# Reading an Acidic Helix: Antibody Steps Against a DUF222 Protein

One glutamate on the target's surface draws a crowd. In the starting model, two heavy-chain arginines form salt bridges with it, while a light-chain tyrosine both packs against it and hydrogen-bonds to it. Around it lie more acidic residues, a few arginines and a small greasy patch.

The target is the DUF222 domain-containing protein from Mycobacterium marseillense. The binder is an antibody Fv, made of a heavy-chain and a light-chain variable domain. Structures and outcomes alike are computed, with each predicted complex judged at its binding interface; nothing here is measured.

Target sequence: MSTTAQKPEPIGVDDDLGQLDEQVAALKALARLDDVPEGRAYDFGIRWGAALAGRFRRLVHYSCLGVLGEADGRRFQSLCDDLRSVSELIERFDLARPRFTDTPSHPTLR

Starting antibody: VH: EVQLQESGPSLVKPSQTLSLTCSVTGDFVTYKRWSWIRKFPGNKLEYMGYIGINGDTEYHPSLKSRISITRDTSKNQYYLQLNSVTTEDTATYYCARPRYGYWGQGTSVTVSS VL: DIVLTQSPATLSVTPGDSVSLSCRASQSVGRLLHWYQQKSHESPRLLIKYATESMSGIPSRFSGSGSGTDFTLSINSVETEDFGMYFCQQSRDEVYTFGGGTKLEIK

Here is the predicted structure of the unmutated complex.
């Protein structure tokens, strides 16, 4: 006999949050260097953009669906605050900009 | 030394598609964020959008579904496509990395019957 | 959209005068505000990035100040080559916007 249970949190949320926290910390570390070689900045930018397109976009989607648990939801909001706090660095390094909503940038009807 | 050069038509008829090319020398189009900016008659500037190193794009909301910015790494070029133009799209068009001081010379485009 | 309002629209001065150009944002942009100069028949030229950081090669008479919503470009002792258009631009929001510009012209 099956019972209806509360939906569990999606698998991999802890890993996604941890990896994104590491990317923000790595950005701050990169910004403290006096002279960043162009190749290192490029390699970082590729990893950053991939993390946003995969891991962060997935977390935003889970948040919109309401499937994050209470603790993971607080960690996610803290991550969003951290991402907003580095907006200047994101611009200085030409990094992909985080999208905090599930709604993509649509071509509008016209 | 990084150089940008716009090319494309100077006259486009209303309802047609405006297509411009920016040729980049001195850097690789895949390594940076590259922008299109236009200046209207009357000295008003509009930031049309950009393409980033991951192929990510950001566009001005007023240009919505009629703008596209793409790139071709083999030619080291990036492109502006603006569909369904009207006389209000008459402007000088720049390709640029504006916050790094790199601008093309600009290309004047008139939309007229 | 973040609206940038520049004032005055036109500023008429004699070479040697010191002037201030204003840019006001409709909402906070932090320090993500940049100043450009555009002379007739030229492409825009970046003067100041991130509110206060002068670009290499920009004369020291140019300086930027402010944060949040109120920003100023100052030109100490205007020279004849300084006449032209000045624009502010914000990079905080998803779409970058320019102010309407200030024309600096000879009196």
């Amino acid at each position: 006999m099956s019972t209806t249970a509360q939906k569990p949190e999606p698998i991999g949320v802890d890993d996604d949050l941890g990896q994104l926290d590491e990317q923000v910390a790595a950005l701050k570390a990169l910004a403290r260097l006096d002279d960043v070689p162009e190749g290192r900045a490029y390699d970082f930018g590729i990893r950053w953009g991939a993390a946003l397109a995969g891991r962060f976009r997935r977390l935003v989607h889970y948040s919109c669906l309401g499937v994050l648990g209470e603790a993971d939801g607080r960690r996610f909001q803290s991550l969003c605050d951290d991402l907003r706090s580095v907006s200047e660095l994101i611009e200085r390094f030409d990094l992909a900009r985080p999208r905090f909503t599930d709604t993509p940038s649509h071509p509008t009807l016209r | 030394e990084v150089q940008l050069q716009e090319s494309g038509p100077s006259l486009v008829k209303p309802s047609q598609t405006l297509s411009l090319t920016c040729s980049v020398t001195g850097d690789f189009v895949t390594y940076k964020r590259w922008s299109w900016i236009r200046k209207f008659p009357g000295n008003k500037l509009e930031y049309m959008g950009y393409i980033g190193i991951n192929g990510d794009t950001e566009y001005h909301p007023s240009l919505k579904s009629r703008i596209s910015i793409t790139r071709d790494t083999s030619k080291n070029q990036y492109y502006l496509q603006l569909n369904s133009v009207t006389t209000e799209d008459t402007a000088t068009y720049y390709c640029a990395r504006p916050r790094y001081g790199y601008w093309g010379q600009g290309t004047s485009v008139t939309v007229s019957s | 959209d973040i609206v940038l309002t520049q004032s005055p629209a036109t500023l008429s001065v004699t070479p040697g005068d010191s002037v201030s150009l204003s840019c006001r944002a409709s909402q906070s942009v932090g320090r993500l505000l940049h100043w450009y100069q555009q002379k007739s028949h030229e492409s825009p030229r970046l003067l100041i990035k991130y509110a206060t950081e002068s670009m290499s090669g920009i004369p020291s008479r140019f300086s930027g100040s402010g944060s949040g919503t109120d920003f100023t470009l100052s030109i100490n002792s205007v020279e004849t080559e300084d006449f032209g258009m000045y624009f502010c631009q914000q990079s905080r929001d998803e779409v970058y916007t320019f102010g309407g510009g200030t024309k600096l012209e000879i009196k």

Residues are numbered sequentially along each chain, not by an antibody scheme. Each step changes the parent, meaning the best design so far. Try answering each question before reading on.

## Around Glu91 and Asp94

Does the heavy-chain R33K variant retain less predicted affinity for the target than the parent?

Result: Yes, it is predicted to retain less, so the parent stays. Arg33, in the first heavy-chain loop, bridges target Glu91, packs on Asp94 and hydrogen-bonds to the backbone of Leu95. Lys33 still packs on Asp94 and gains a salt bridge there, but loses Glu91 and Leu95. Probably lysine's single amine cannot serve as many partners as arginine's broader charged group.

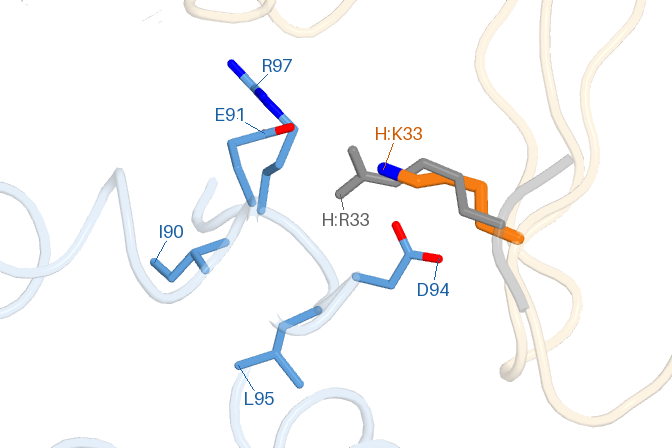
Heavy-chain R33K beside target Glu91, Asp94 and Leu95, with the old side chain gray, the new one orange and the target's residues blue. Dashes in these pictures mark polar contacts in a single prediction; some don't hold up in repeat predictions, and the text doesn't count them.

Rate heavy-chain Y50A: helps, hurts, or neutral?

Result: Hurts, and badly, by prediction; the parent is unchanged. Tyr50, at the start of the second heavy-chain loop, makes only a marginal contact with target Arg97. With Ala50 the model no longer settles on a trustworthy placement. That slight contact does not explain so large a loss, though the missing aromatic bulk may matter.

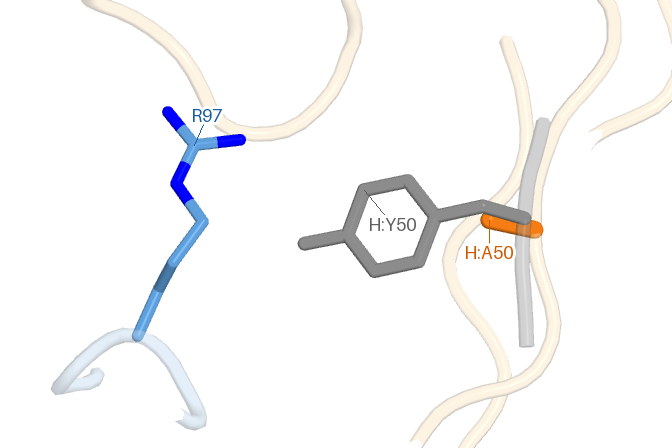
Heavy-chain Y50A near target Arg97, with the variant laid onto the earlier design's pose.

Is it correct to say that the heavy-chain Y100R variant outperforms the parent in predicted binding?

Result: Incorrect; it is predicted to do far worse, and the mutation is dropped. Tyr100, in the third heavy-chain loop, packs on target Asp94 and hydrogen-bonds to the backbone of Arg92. Arg100 could in principle attract Asp94, yet no reliable pose emerges. The likely problem is the loss of the aromatic ring, which a flexible charged chain does not replace.

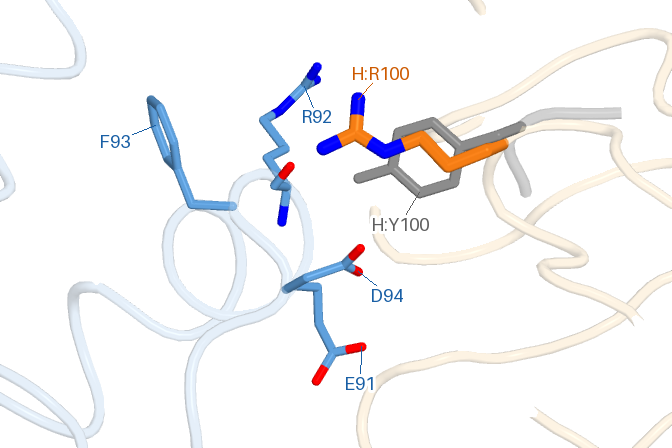
Heavy-chain Y100R near target Arg92 and Asp94, with the variant laid onto the earlier design's pose.

## The Light-Chain Flank and Ala96

Predict the outcome of light-chain Y50K on complex formation with the target.

Result: Complex formation is predicted to be strongly disfavoured, so the parent stands. Tyr50, in the second light-chain loop, packs on target Glu88 and Arg92 and hydrogen-bonds to Arg92's backbone. Lys50 finds no dependable placement. Lysine could suit Glu88, but it gives up the ring and adds positive charge beside Arg92, a plausible reason for the loss.

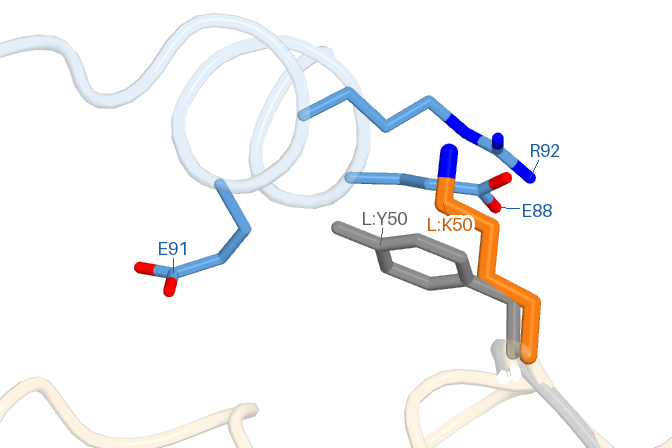
Light-chain Y50K near target Glu88, Glu91 and Arg92, with the variant laid onto the earlier design's pose.

Does the heavy-chain D56E variant hold on to the target more tightly?

Result: Seemingly yes; predicted binding improves, and D56E becomes part of the parent. Asp56, in the second heavy-chain loop, only grazes target Ala96, whereas Glu56 packs against it. Glutamate keeps the negative charge and is one carbon longer, so the extra reach probably accounts for the better contact.

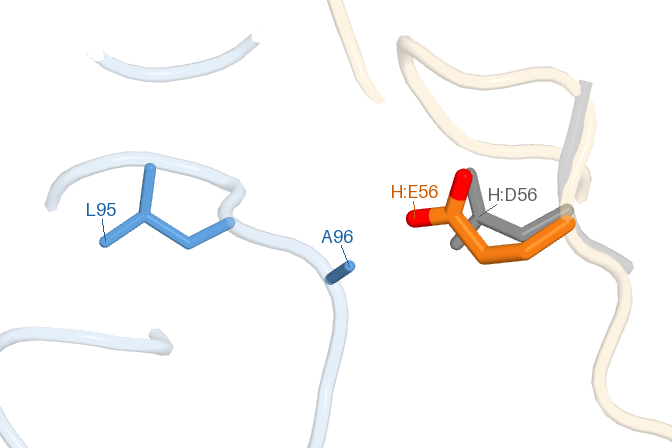
Heavy-chain D56E beside target Leu95 and Ala96.

## Tyr42 and the Arg97 Edge

What's the likely effect of heavy-chain Y31F?

Result: Likely no real change in binding, and the parent, now carrying D56E, stays as it is. Tyr31, in the first heavy-chain loop, packs on target Tyr42, and Phe31 does the same. Elsewhere, light-chain Ser91 loses its packing on Glu91. Because the two side chains differ only by a hydroxyl, that group is probably not important here.

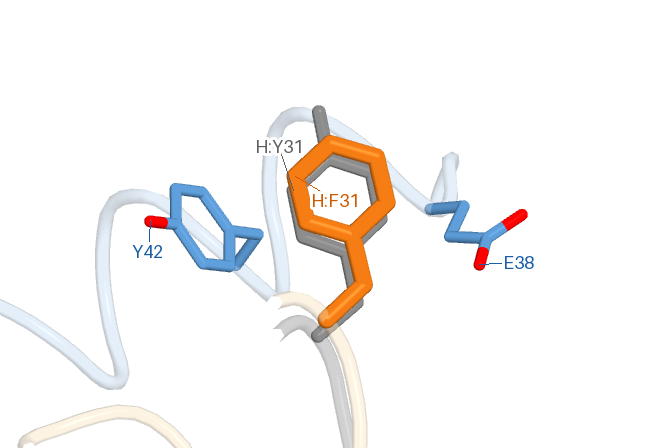
Heavy-chain Y31F near target Glu38 and Tyr42.

Does the light-chain V95T variant retain less predicted affinity than the parent?

Result: No, it is predicted to hold more, and V95T joins D56E in the parent. Val95, in the third light-chain loop, makes only a faint contact with target Arg97; Thr95 makes no steady contact at all. Across the interface, heavy-chain Asn54 now packs on target Ile46. The contacts at position 95 do not explain the gain, and any link to Asn54 is uncertain.

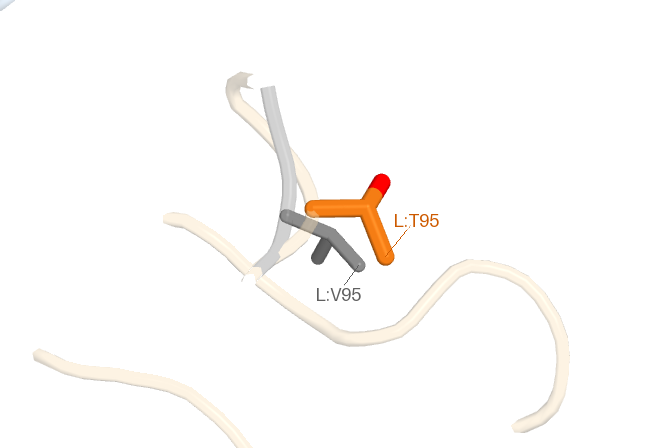
Light-chain V95T, with no target residue close enough to be drawn.

## The Glu88 and Arg92 Face

Rate light-chain Y50F: helps, hurts, or neutral?

Result: Neutral, by prediction, and the parent is kept. In this parent, Tyr50 packs on target Glu88 and Arg92 without the backbone hydrogen bond seen in the starting model. Phe50 keeps that packing and adds Glu91, while heavy-chain Tyr100 gains a hydrogen bond to Asp94. The ring appears to matter more than its hydroxyl.

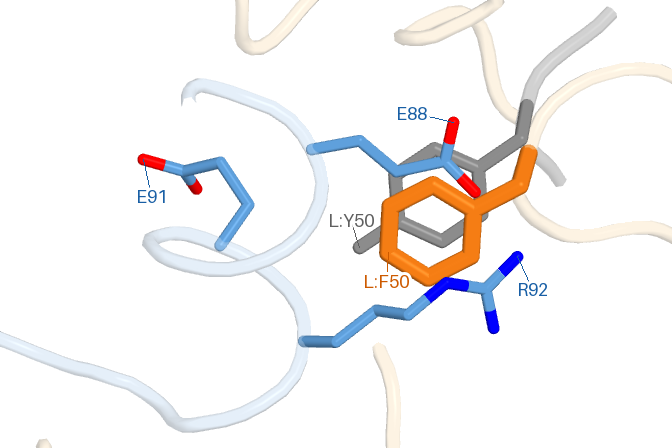
Light-chain Y50F against target Glu88, Glu91 and Arg92.

Is it correct to say that the light-chain Y50H variant outperforms the parent in predicted binding?

Result: Incorrect; it is predicted to fall far behind, and Tyr50 remains. The tyrosine's packing on target Glu88 and Arg92 gives way to a histidine the model cannot place with confidence. Histidine is aromatic too, but its ring is smaller and more polar, which may leave this surface poorly covered.

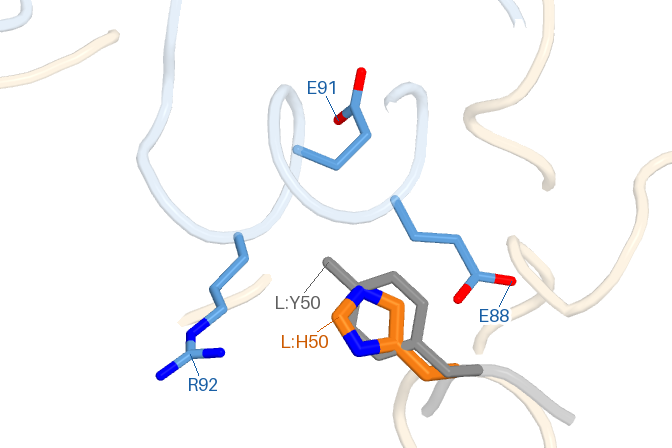
Light-chain Y50H near target Glu88, Glu91 and Arg92.

Predict the outcome of light-chain E53D on complex formation with the target.

Result: Complex formation is predicted to be disfavoured, and the parent holds. Glu53, at the end of the second light-chain loop, bridges target Arg92 despite lying close to the like-charged Glu88. Asp53 has no steady target contact, and light-chain Tyr50 also loses its packing on Arg92. Aspartate has the same charge on a shorter chain, so it probably falls short.

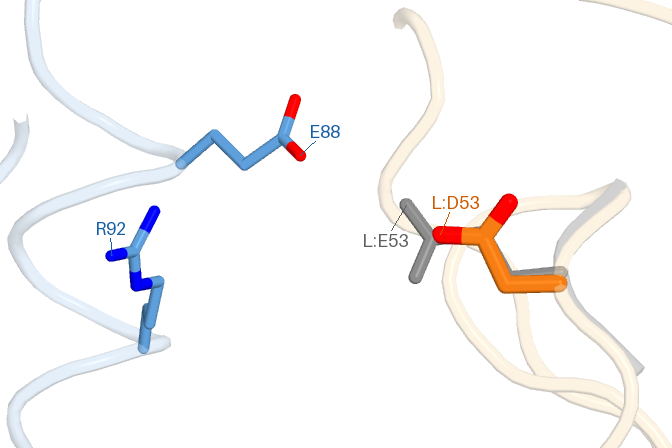
Light-chain E53D near target Glu88 and Arg92.

## The Second Heavy-Chain Loop

Does the heavy-chain E56V variant hold on to the target more tightly?

Result: Seemingly not; its predicted grip loosens greatly, so Glu56 stays. This is the glutamate introduced earlier, which packs on target Ala96. Val56 gets no convincing pose. Valine is shorter and uncharged, and losing reach, charge or both could be responsible; this mutation cannot separate them.

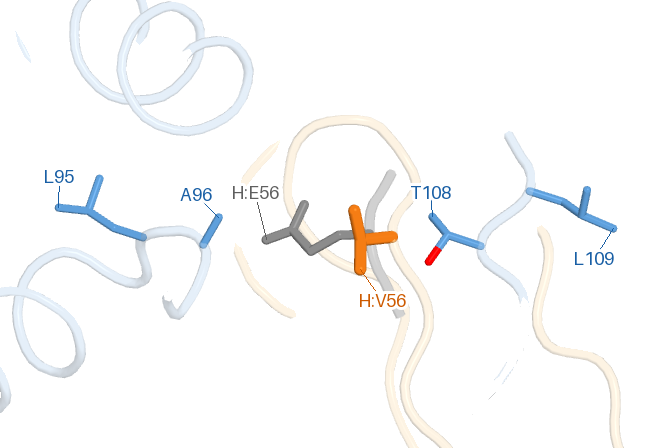
Heavy-chain E56V near target Leu95, Ala96, Thr108 and Leu109.

What's the likely effect of heavy-chain N54D?

Result: Likely a large loss in binding, and the parent is retained. Asn54 packs on target Ile46 and Gly49, and its side chain hydrogen-bonds to the backbone of Ile46. Asp54 leaves the model without a firm placement. The two residues are nearly the same size, so the added negative charge is the likelier culprit.

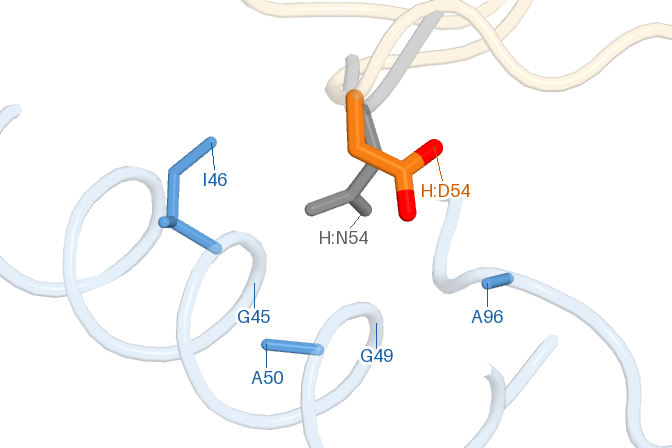
Heavy-chain N54D near target Gly45, Ile46 and Gly49, with the variant laid onto the earlier design's pose.

Does the heavy-chain I53Y variant retain less predicted affinity than the parent?

Result: Yes, it is predicted to retain far less, so Ile53 remains. Ile53 packs on target Tyr42 and Gly45, a compact greasy contact. Tyr53 has no pose the model trusts. Tyrosine is much larger, and there may be no room for it here.

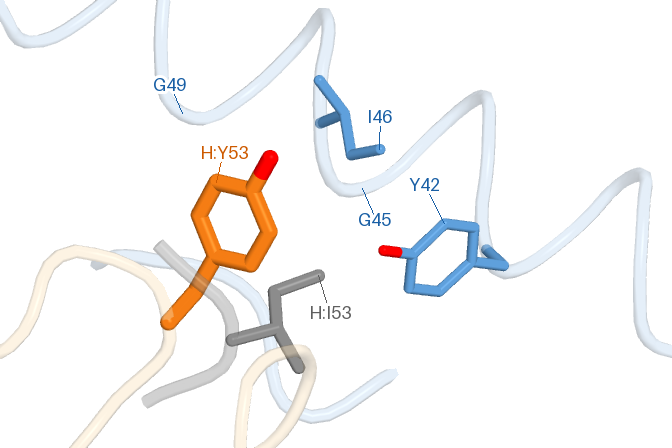
Heavy-chain I53Y near target Tyr42, Gly45, Ile46 and Gly49.

## From Tyr42 Back to Glu91

Rate heavy-chain Y31R: helps, hurts, or neutral?

Result: Neutral, by prediction, leaving the parent unaltered. Arg31 packs on target Tyr42 just as Tyr31 does. Arginine's long side chain can apparently cover the same ring, so this position seems to need neither a hydroxyl nor an aromatic group.

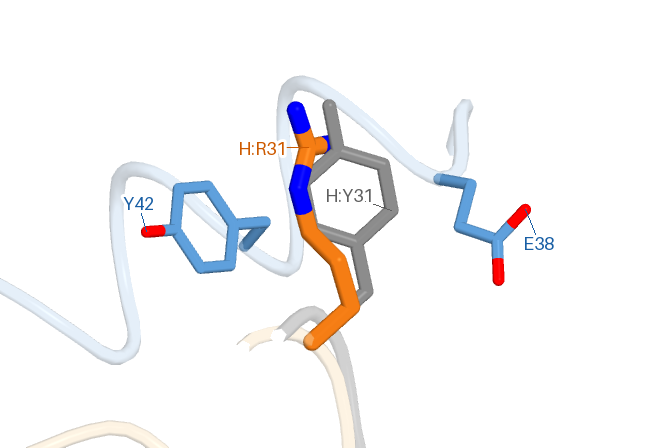
Heavy-chain Y31R near target Glu38 and Tyr42.

Is it correct to say that the light-chain Y96R variant outperforms the parent in predicted binding?

Result: Correct; it is predicted to do far better, and Y96R joins D56E and V95T in the parent. Tyr96, in the third light-chain loop, hydrogen-bonds to target Glu91 and packs on Arg97. Arg96 forms a salt bridge with Glu91, though it sits close to the like-charged Arg97. Heavy-chain Glu58 now bridges Arg97, Arg99 packs on Glu91 and Tyr100 hydrogen-bonds to Asp94; light-chain Glu94 loses its backbone hydrogen bond to Arg97. Opposite charge at Glu91 probably drives much of the gain.

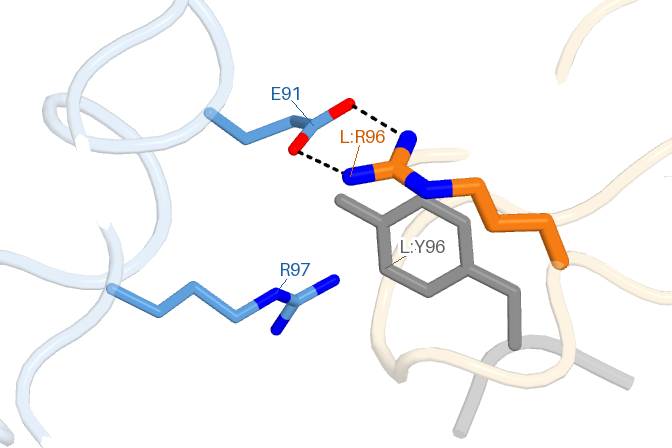
Light-chain Y96R between target Glu91 and Arg97.

Predict the outcome of light-chain Y50V on complex formation with the target.

Result: Complex formation is predicted to be strongly disfavoured, and the parent stays. Tyr50 packs on target Arg92 in this parent; Val50 makes no steady contact with the target. Valine is greasy but small and has no ring, so it probably cannot cover the surface that tyrosine does.

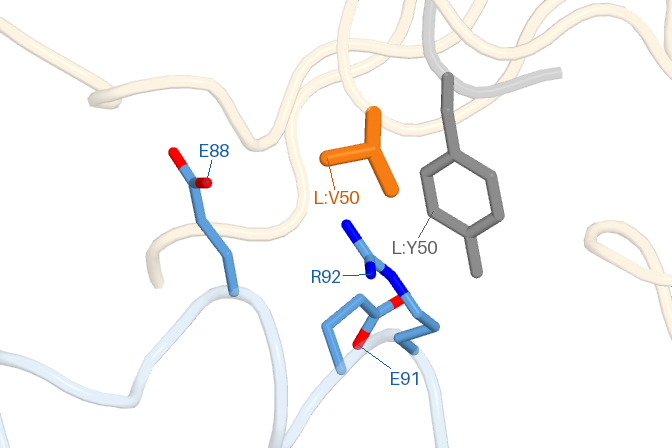
Light-chain Y50V near target Glu88, Glu91 and Arg92.

## The Assembled Interface

The overall best design carries heavy-chain D56E with light-chain V95T and Y96R, and is predicted to bind far better than the starting antibody.

Final antibody: VH: EVQLQESGPSLVKPSQTLSLTCSVTGDFVTYKRWSWIRKFPGNKLEYMGYIGINGETEYHPSLKSRISITRDTSKNQYYLQLNSVTTEDTATYYCARPRYGYWGQGTSVTVSS VL: DIVLTQSPATLSVTPGDSVSLSCRASQSVGRLLHWYQQKSHESPRLLIKYATESMSGIPSRFSGSGSGTDFTLSINSVETEDFGMYFCQQSRDETRTFGGGTKLEIK

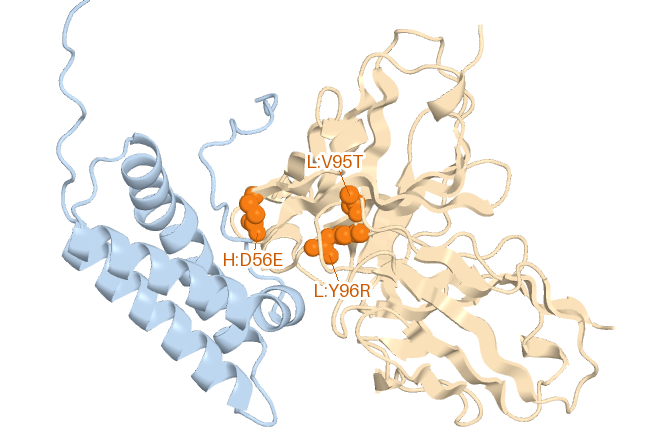
The whole final complex, with the target pale blue, the binder pale orange and the side chains that differ from the start shown as orange spheres.

## What This Target Wants

The predictions favor positive charge around target Glu91 and Asp94. Heavy-chain position 33 wants arginine, since even lysine costs binding, and light-chain position 96 favors arginine over tyrosine. Heavy-chain Arg97 and Arg99 also form salt bridges here, but neither was varied. Charge alone is not enough: heavy-chain position 100 favors tyrosine over arginine.

Light-chain position 50 needs a large aromatic side chain. Phenylalanine matches tyrosine, while lysine, histidine and valine all fare far worse. Nearby, position 53 favors glutamate, long enough to bridge Arg92, over aspartate.

In the second heavy-chain loop, keep Tyr50, compact greasy Ile53 and neutral Asn54; alanine, tyrosine and aspartate, respectively, are strongly disfavored there. At position 56, glutamate beats both aspartate and valine. Heavy-chain position 31 is forgiving, with tyrosine, phenylalanine and arginine all packing on Tyr42. Threonine at light-chain position 95 is favored, for reasons the contacts leave open.

Avoid shortening side chains that bridge or pack, adding bulk at Ile53, or placing negative charge at Asn54. All of this remains a set of predictions; whether any of these designs really binds is unknown.